# Reshaping a nanobody against a bacterial ASCH domain

The target is a bacterial ASCH domain-containing protein, and the binder is a 113-residue nanobody. Every structure and binding effect described here is computed, not measured.

Target sequence: MTHTPPDPAGHKRHRPYRFGWYGDAGMGETLIQLILDGRKTASACPASEPEDIRAGETLVLIDKAGRERGRILVTRIETRRFDGFEAGLEGELGLPLERFREMFAAAEGRAPRPDEPMRVTHFELLP

Starting nanobody: EVQLVESGGGVVQPGGSLRLSCVASRIIIRNHIMAWYRQTPGNQRDWLATINDVGITGYADSVKGRFTVSRDNAKNTVYLQMNSLRPEDTALYYCRDVNDDYWGQGTLVTVSS

A model of the two together, with the target as the first chain:
């Protein structure tokens, strides 16, 4: 890192990564706090949703109102069936799977299917 | 102490209807995600329905089209209207505050032929 140019990203805009949506009842803020506390290091959504985030990319963490809350480095992106989440993803999501299902249902209006392909984005909070 | 109290359970014939209520005390639920679950002996609780703070709802496939979740924020209450009941709907039904992680004690619904 110290061998990179003095301004490697000085002209570069990092893409926003929003936590918060209409009807989230403030749960987006809860997720942001989990990230800021180091308790959440992954996020998941249906793989069918369009997304062009890549491993190695820095994202600007924003809240529902669009305010910058931090920066995250994407470390890995995987696709995993929802029924495969029980094999240890709860710690990285920062919440029990039951809570994830509830938040998913509130956002999507349906339960995730057991065989549903889910995009899991792994990240770490940057200083 | 915070309580969620379910009521409206009972015995009903197949094809019948019941309306469950969940009254919250010592918390205000108008800005919360609320949910209904059910449980049969020896099994995990099954998610049935969710209603968010702006009234958007979601349902499990097993109850979609038969059950309707609603809320009355002035009464600090969530409802589950259950129509076209089947014997497999027999269970203990729970109300849940998703935001603050509270559960009610449950109300028993029995659908018997």
């Amino acid at each position: 890192m110290t061998h990179t140019p003095p301004d490697p990203a000085g002209h570069k805009r990092h893409r926003p990564y929003r936590f918060g949506w209409y009807g989230d009842a403030g749960m987006g803020e809860t997720l942001i706090q989990l990230i800021l506390d180091g308790r959440k290091t992954a996020s998941a959504c249906p793989a069918s949703e369009p997304e062009d985030i890549r491993a190695g990319e820095t994202l600007v963490l924003i809240d529902k109102a669009g305010r910058e809350r931090g920066r995250i480095l994407v470390t890995r992106i995987e696709t995993r069936r929802f029924d495969g989440f029980e094999a240890g993803l709860e710690g990285e999501l920062g919440l029990p799977l039951e809570r994830f299902r509830e938040m998913f249902a509130a956002a999507e209006g349906r339960a995730p299917r057991p065989d549903e392909p889910m995009r899991v984005t792994h990240f770490e909070l940057l200083p | 102490e915070v309580q969620l109290v379910e009521s409206g359970g009972g015995v009903v014939q197949p094809g019948g209807s019941l309306r469950l209520s969940c009254v919250a005390s010592r918390i205000i639920i108008r800005n919360h995600i609320m949910a209904w679950y059910r449980q049969t002996p020896g099994n995990q609780r099954d998610w049935l329905a969710t209603i968010n703070d702006v009234g958007i709802t979601g349902y499990a496939d097993s109850v979609k089209g038969r059950f309707t979740v609603s809320r009355d924020n002035a009464k600090n209450t969530v409802y589950l209207q259950m129509n076209s009941l089947r014997p497999e709907d027999t269970a203990l039904y729970y109300c849940r505050d998703v935001n603050d992680d509270y559960w009610g004690q449950g109300t028993l619904v029995t659908v018997s032929s």

Numbering runs sequentially along each chain, without an antibody scheme. The nanobody sits across a target loop, Tyr22 to Ala25, and a helix bearing Arg99, Glu102 and Ala106. CDR2 lies along that loop, while Ile33 of CDR1 spans loop and helix. The binder's Tyr37, Arg96 and Val98 gather around target Glu102, and framework Trp47 covers target Ala105, Arg110 and Ala111.

## 1. Positions 53 and 99

The first mutant has serine in place of Asp53, which rests on target Gly23 and Ala25, and aspartate in place of Asn99, which hydrogen-bonds to the Ala25 backbone. According to the prediction, it holds the target far worse than the start. No reliable pose emerges; aspartate may lack a hydrogen-bond donor needed at 99.

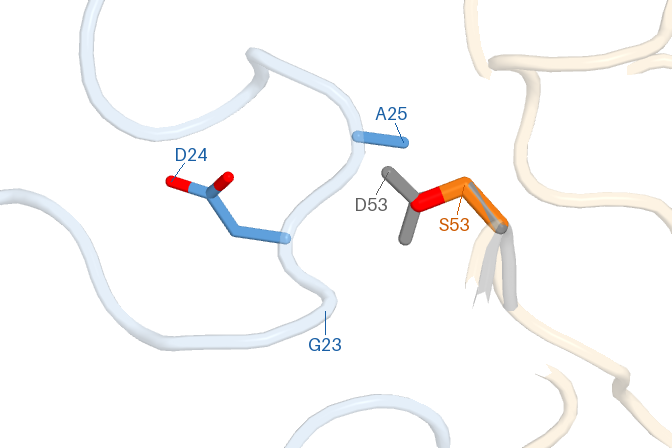
Serine in place of Asp53, overlaid on the earlier pose near target Gly23 to Ala25, with the old side chain gray, the new orange and target residues blue. Throughout, dashed lines are the polar contacts of just the one model drawn; the text goes by what most predictions agree on, which may be fewer bonds.

## 2. Positions 52 and 58

Tyrosine goes in place of Asn52, which hydrogen-bonds to the backbone of target Gly23, and leucine in place of Gly58, which grazes target Gly109 and Arg110. Predicted affinity is far lower than for the start. The binder's placement becomes uncertain, perhaps through crowding or loss of that hydrogen bond.

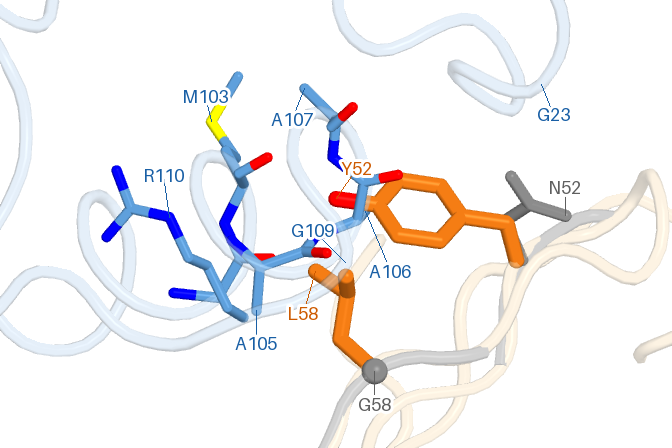
Tyrosine in place of Asn52 and leucine in place of Gly58, overlaid near target Gly23, Gly109 and Arg110.

## 3. Positions 31 and 98

This mutant has phenylalanine in place of Asn31, which brushes target Ala25, and tyrosine in place of Val98, which lies against target Glu102. Here predicted binding drops sharply. With no settled pose, one can only suspect that a ring is too large beside the helix.

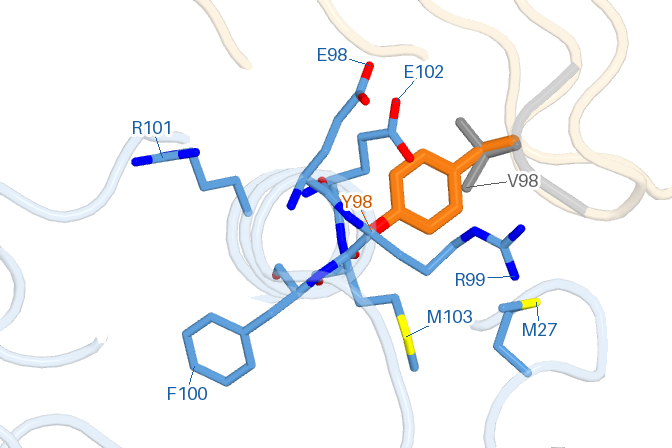
Tyrosine in place of Val98, overlaid near target Met27, Arg99 and Glu102.

## 4. Positions 53 and 96

Asparagine goes in place of Asp53, beside target Gly23 and Ala25, and lysine in place of Arg96, which salt-bridges target Glu102 but lies near the target's positive Arg99. The mutant shows greatly improved predicted binding and becomes the best design so far.

Both new residues keep the old contacts. Elsewhere, binder Tyr37 loses its packing against Glu102, and binder Asp101 now sits near that like charge. These contacts do not explain the gain, though a neutral amide at 53 may be easier to bury than a carboxylate.

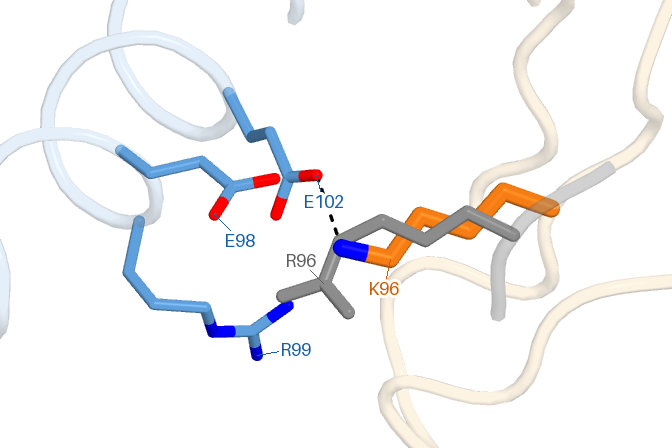
Lysine in place of Arg96, with target Glu98, Arg99 and Glu102.

## 5. Positions 28 and 101

Aspartate goes in place of Ile28, which has no lasting target contact, and asparagine in place of Asp101, which salt-bridges target Arg99 close to Glu102. The prediction is that the binder holds the target better, and both substitutions are carried forward.

Asp28 still makes no stable contact, while Asn101 leans on Arg99 without the salt bridge. Relief of repulsion from Glu102 may outweigh the lost ion pair, although Asp28 could contribute indirectly.

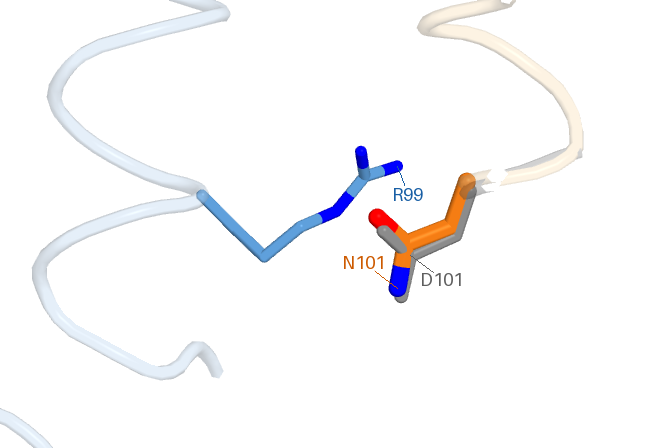
Asparagine in place of Asp101, with target Arg99.

## 6. Positions 58 and 98

Histidine goes in place of Gly58, just touching target Gly109, and aspartate in place of Val98, which contacts target Glu102 and makes a backbone hydrogen bond to target Arg99. Against the best design so far, predicted affinity is much lower. No pose is convincing; a carboxylate beside Glu102 would plausibly be repelled.

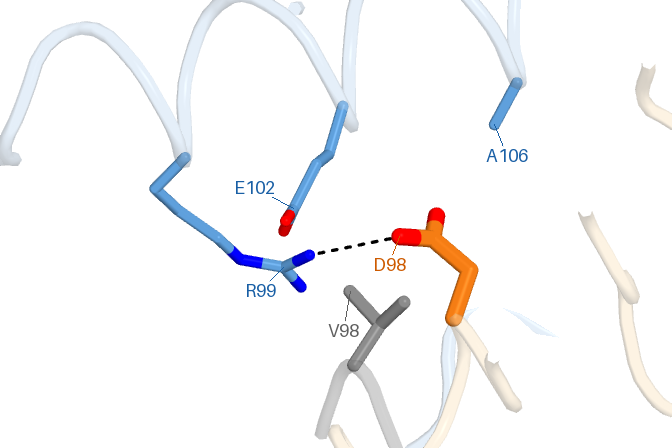
Aspartate in place of Val98, with target Arg99, Glu102 and Ala106.

## 7. Positions 33 and 98

This mutant has phenylalanine in place of Ile33, which nestles among target Asp24, Ala25, Met27 and Ala106, and arginine in place of Val98, beside target Arg99 and Glu102. Here computed binding falls steeply. The complex is poorly defined, and either larger side chain might overfill its site.

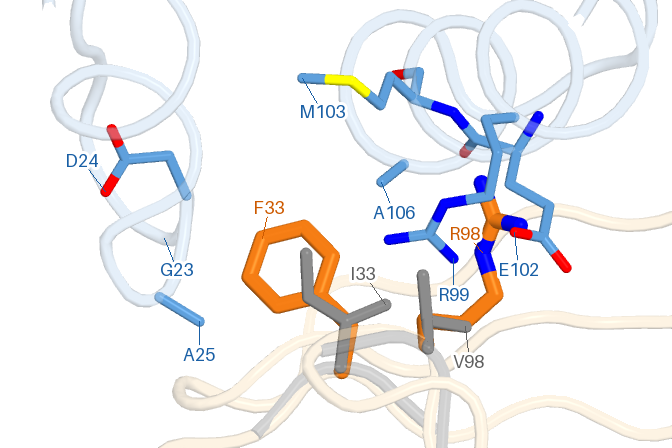
Phenylalanine in place of Ile33 and arginine in place of Val98, overlaid near target Ala25, Glu102 and Ala106.

## 8. Positions 33 and 53

Phenylalanine in place of Ile33, between the target's loop and helix, now comes with lysine in place of Asn53, which touches target Gly23 and Ala25. The mutant shows greatly reduced predicted binding and no dependable pose. Suspicion falls on the recurring phenylalanine, but it is not tested alone.

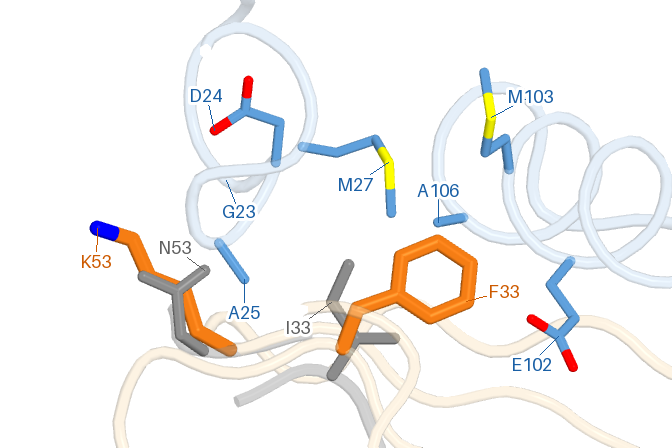
Phenylalanine in place of Ile33 and lysine in place of Asn53, with target Gly23, Ala25, Met27 and Ala106.

## 9. Positions 33 and 96

Threonine goes in place of Ile33, which bridges target Ala25 and Ala106, and asparagine in place of Lys96, the salt-bridge partner of target Glu102. According to the prediction, the binder's grip is far worse. Its position is unresolved, but losing both nonpolar surface and a complementary charge is a reasonable explanation.

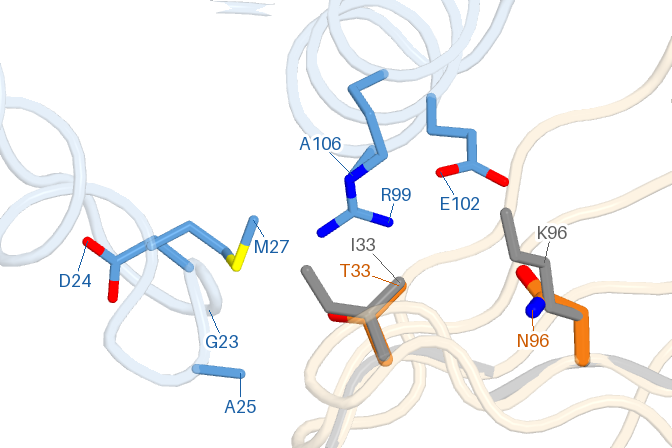
Threonine in place of Ile33 and asparagine in place of Lys96, overlaid near target Ala25, Glu102 and Ala106.

## 10. Positions 31 and 33

Lysine goes in place of Asn31, at the fringe of target Ala25, and alanine in place of Ile33, whose contacts include target Met27 and Ala106. Expected affinity is far below that of the best design so far. No clear pose results; alanine may leave a gap where isoleucine fits.

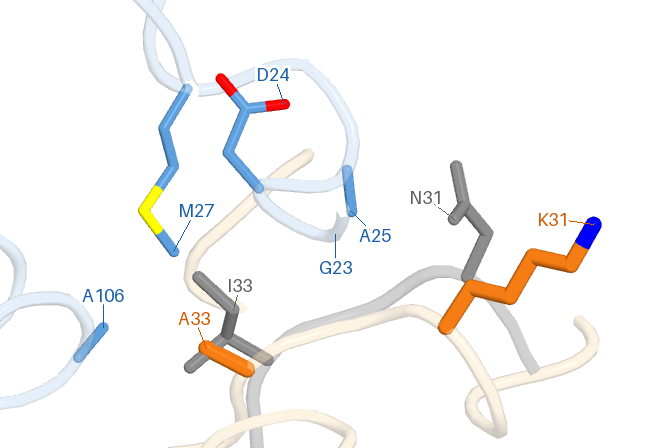
Alanine in place of Ile33 and lysine in place of Asn31, with target Ala25, Met27 and Ala106.

## 11. Positions 53 and 96

Two starting residues return: aspartate in place of Asn53, against target Gly23 and Ala25, and arginine in place of Lys96, paired with target Glu102. Here the reversal greatly lowers predicted binding and leaves the pose uncertain. This supports the asparagine and lysine pair without showing which matters more.

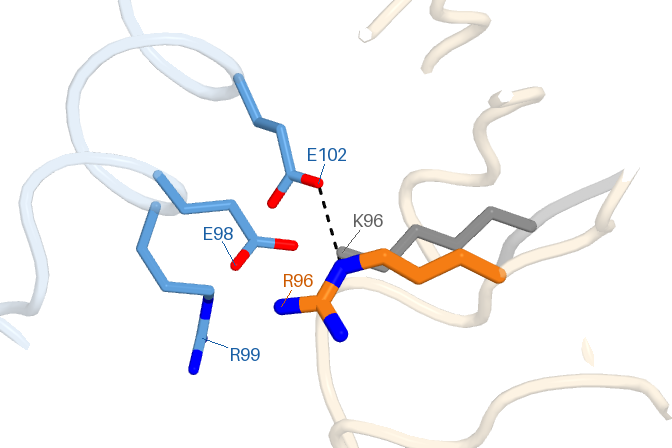
Arginine in place of Lys96, with target Glu98, Arg99 and Glu102.

## 12. Positions 50 and 98

Phenylalanine goes in place of Thr50, which sits on target Ala106, and lysine in place of Val98, against target Arg99 and Glu102. The mutant shows much weaker modelled binding, without a trustworthy pose. Lysine could in principle pair with Glu102, but added bulk at either position may push the helix away.

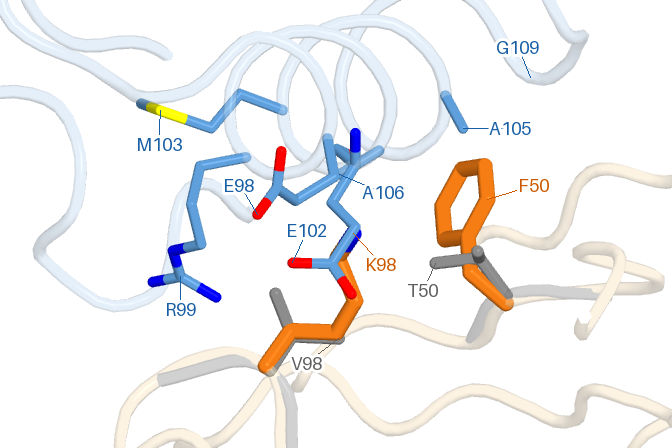
Lysine in place of Val98 and phenylalanine in place of Thr50, overlaid near target Arg99, Glu102 and Ala106.

## 13. Positions 32 and 58

Tyrosine goes in place of His32 and isoleucine in place of Gly58, residues that only skim target Ala25 and Gly109, respectively. The prediction has the binder holding on far worse, in no definite orientation. Glycine's light contact may simply reflect its size, with little room left for a side chain.

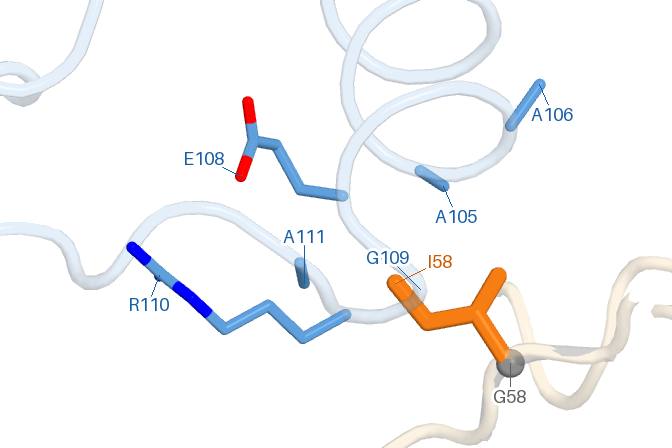
Isoleucine in place of Gly58, overlaid near target Ala105, Gly109 and Arg110.

## 14. Positions 56 and 57

This mutant has phenylalanine in place of Ile56, which rests on target Tyr22, and lysine in place of Thr57, which has no persistent target contact. Predicted affinity is higher than for the best design so far, and both substitutions are kept.

Phe56 lies against target Glu108 and Gly109 instead, and Lys57 just reaches Gly109. The flat ring may suit the end of the helix, while lysine might add a distant attraction to Glu108; their contributions cannot be separated.

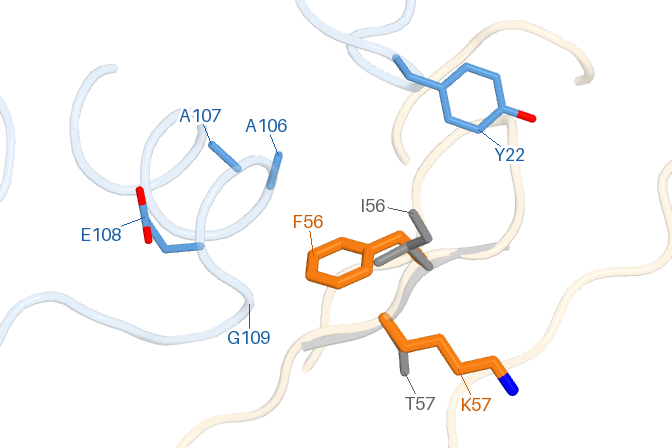
Phenylalanine in place of Ile56 and lysine in place of Thr57, with target Tyr22, Glu108 and Gly109.

## 15. Positions 54 and 59

Histidine goes in place of Val54, which contacts target Tyr22 and Gly23, and isoleucine in place of Tyr59, whose backbone hydrogen-bonds to that of target Gly109. Here predicted binding falls a long way. No firm pose is found; histidine may fit the loop poorly, or branched isoleucine may disturb the backbone pairing.

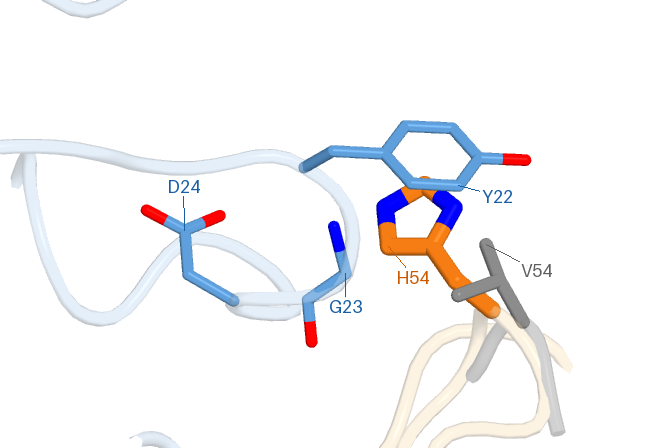
Histidine in place of Val54, overlaid near target Tyr22, Gly23 and Asp24.

## 16. Positions 33 and 56

Leucine goes in place of both Ile33, which touches target Ala25, Met27 and Ala106, and Phe56, which covers target Glu108 and Gly109. The mutant shows greatly reduced predicted binding.

Leu33 retains only Ala106, and Leu56 makes no lasting contact. Binder Tyr59 loses its hydrogen bond to Gly109, although binder Tyr37 gains packing against target Glu98. Both replacements are hydrophobic, so shape probably matters as well as greasiness.

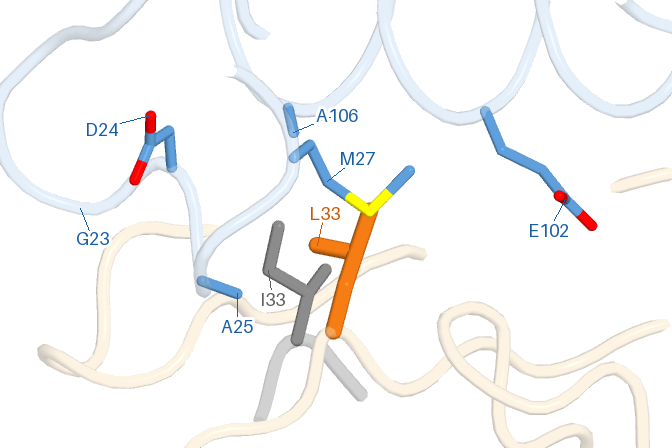
Leucine in place of Ile33, with target Ala25, Met27 and Ala106.

## 17. Positions 33 and 58

Proline goes in place of Ile33, amid target Ala25, Met27 and Ala106, and lysine in place of Gly58, lightly touching target Gly109. According to the prediction, the binder is far worse at holding the target. It has no reliable pose; proline may distort the backbone, and lysine may crowd the interface.

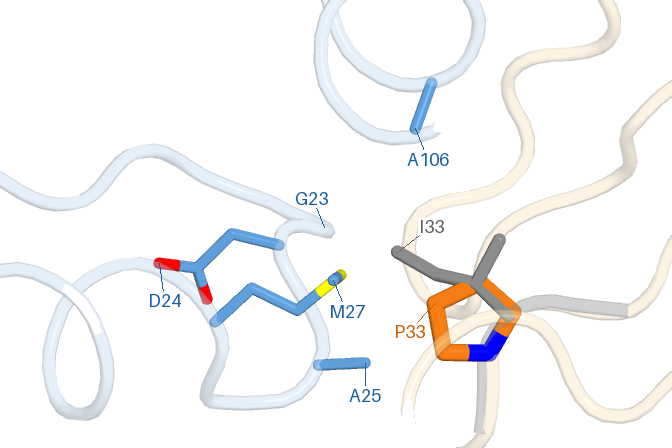
Proline in place of Ile33, overlaid near target Ala25, Met27 and Ala106.

## The resulting design and the target's preferences

The overall best is mutant 14, predicted to bind far better than the start. It carries Asp28, Asn53, Phe56, Lys57, Lys96 and Asn101.

Final sequence: EVQLVESGGGVVQPGGSLRLSCVASRIDIRNHIMAWYRQTPGNQRDWLATINNVGFKGYADSVKGRFTVSRDNAKNTVYLQMNSLRPEDTALYYCKDVNDNYWGQGTLVTVSS

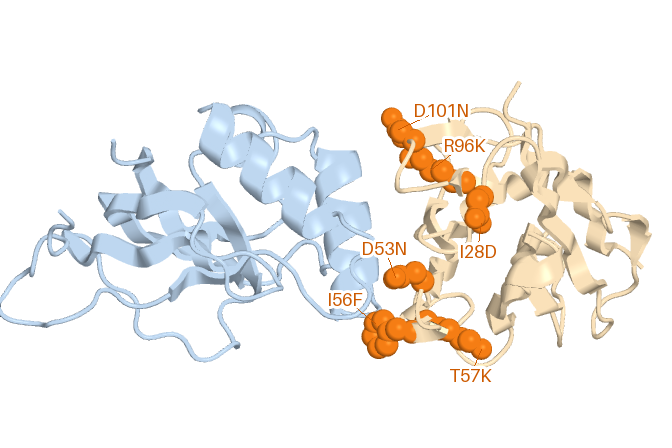
The whole final complex, with the target pale blue, the binder pale orange and side chains that differ from the start as orange spheres.

The predictions favor a compact, branched center on the binder: Ile33 between target Ala25, Met27 and Ala106, Val98 against target Met27 and Glu102, and Thr50 on Ala106. Along the target's Tyr22 to Ala25 loop, they favor uncharged partners, with Asn52 and Asn99 hydrogen-bonding to its backbone and Asn53 and Val54 lying against it.

Facing the helix, the favored binder pairs Lys96 with target Glu98 and Glu102, hydrogen-bonds Tyr37 to Glu102, and leaves position 101 neutral. Its aromatic Trp47 and Phe56 cover the helix end and following loop, where the Tyr59 backbone meets target Gly109.

The predictions argue against replacing Ile33, adding bulk or charge at 98, or giving Gly58 a large side chain. Because every substitution comes paired with another, these preferences for single positions remain inferences.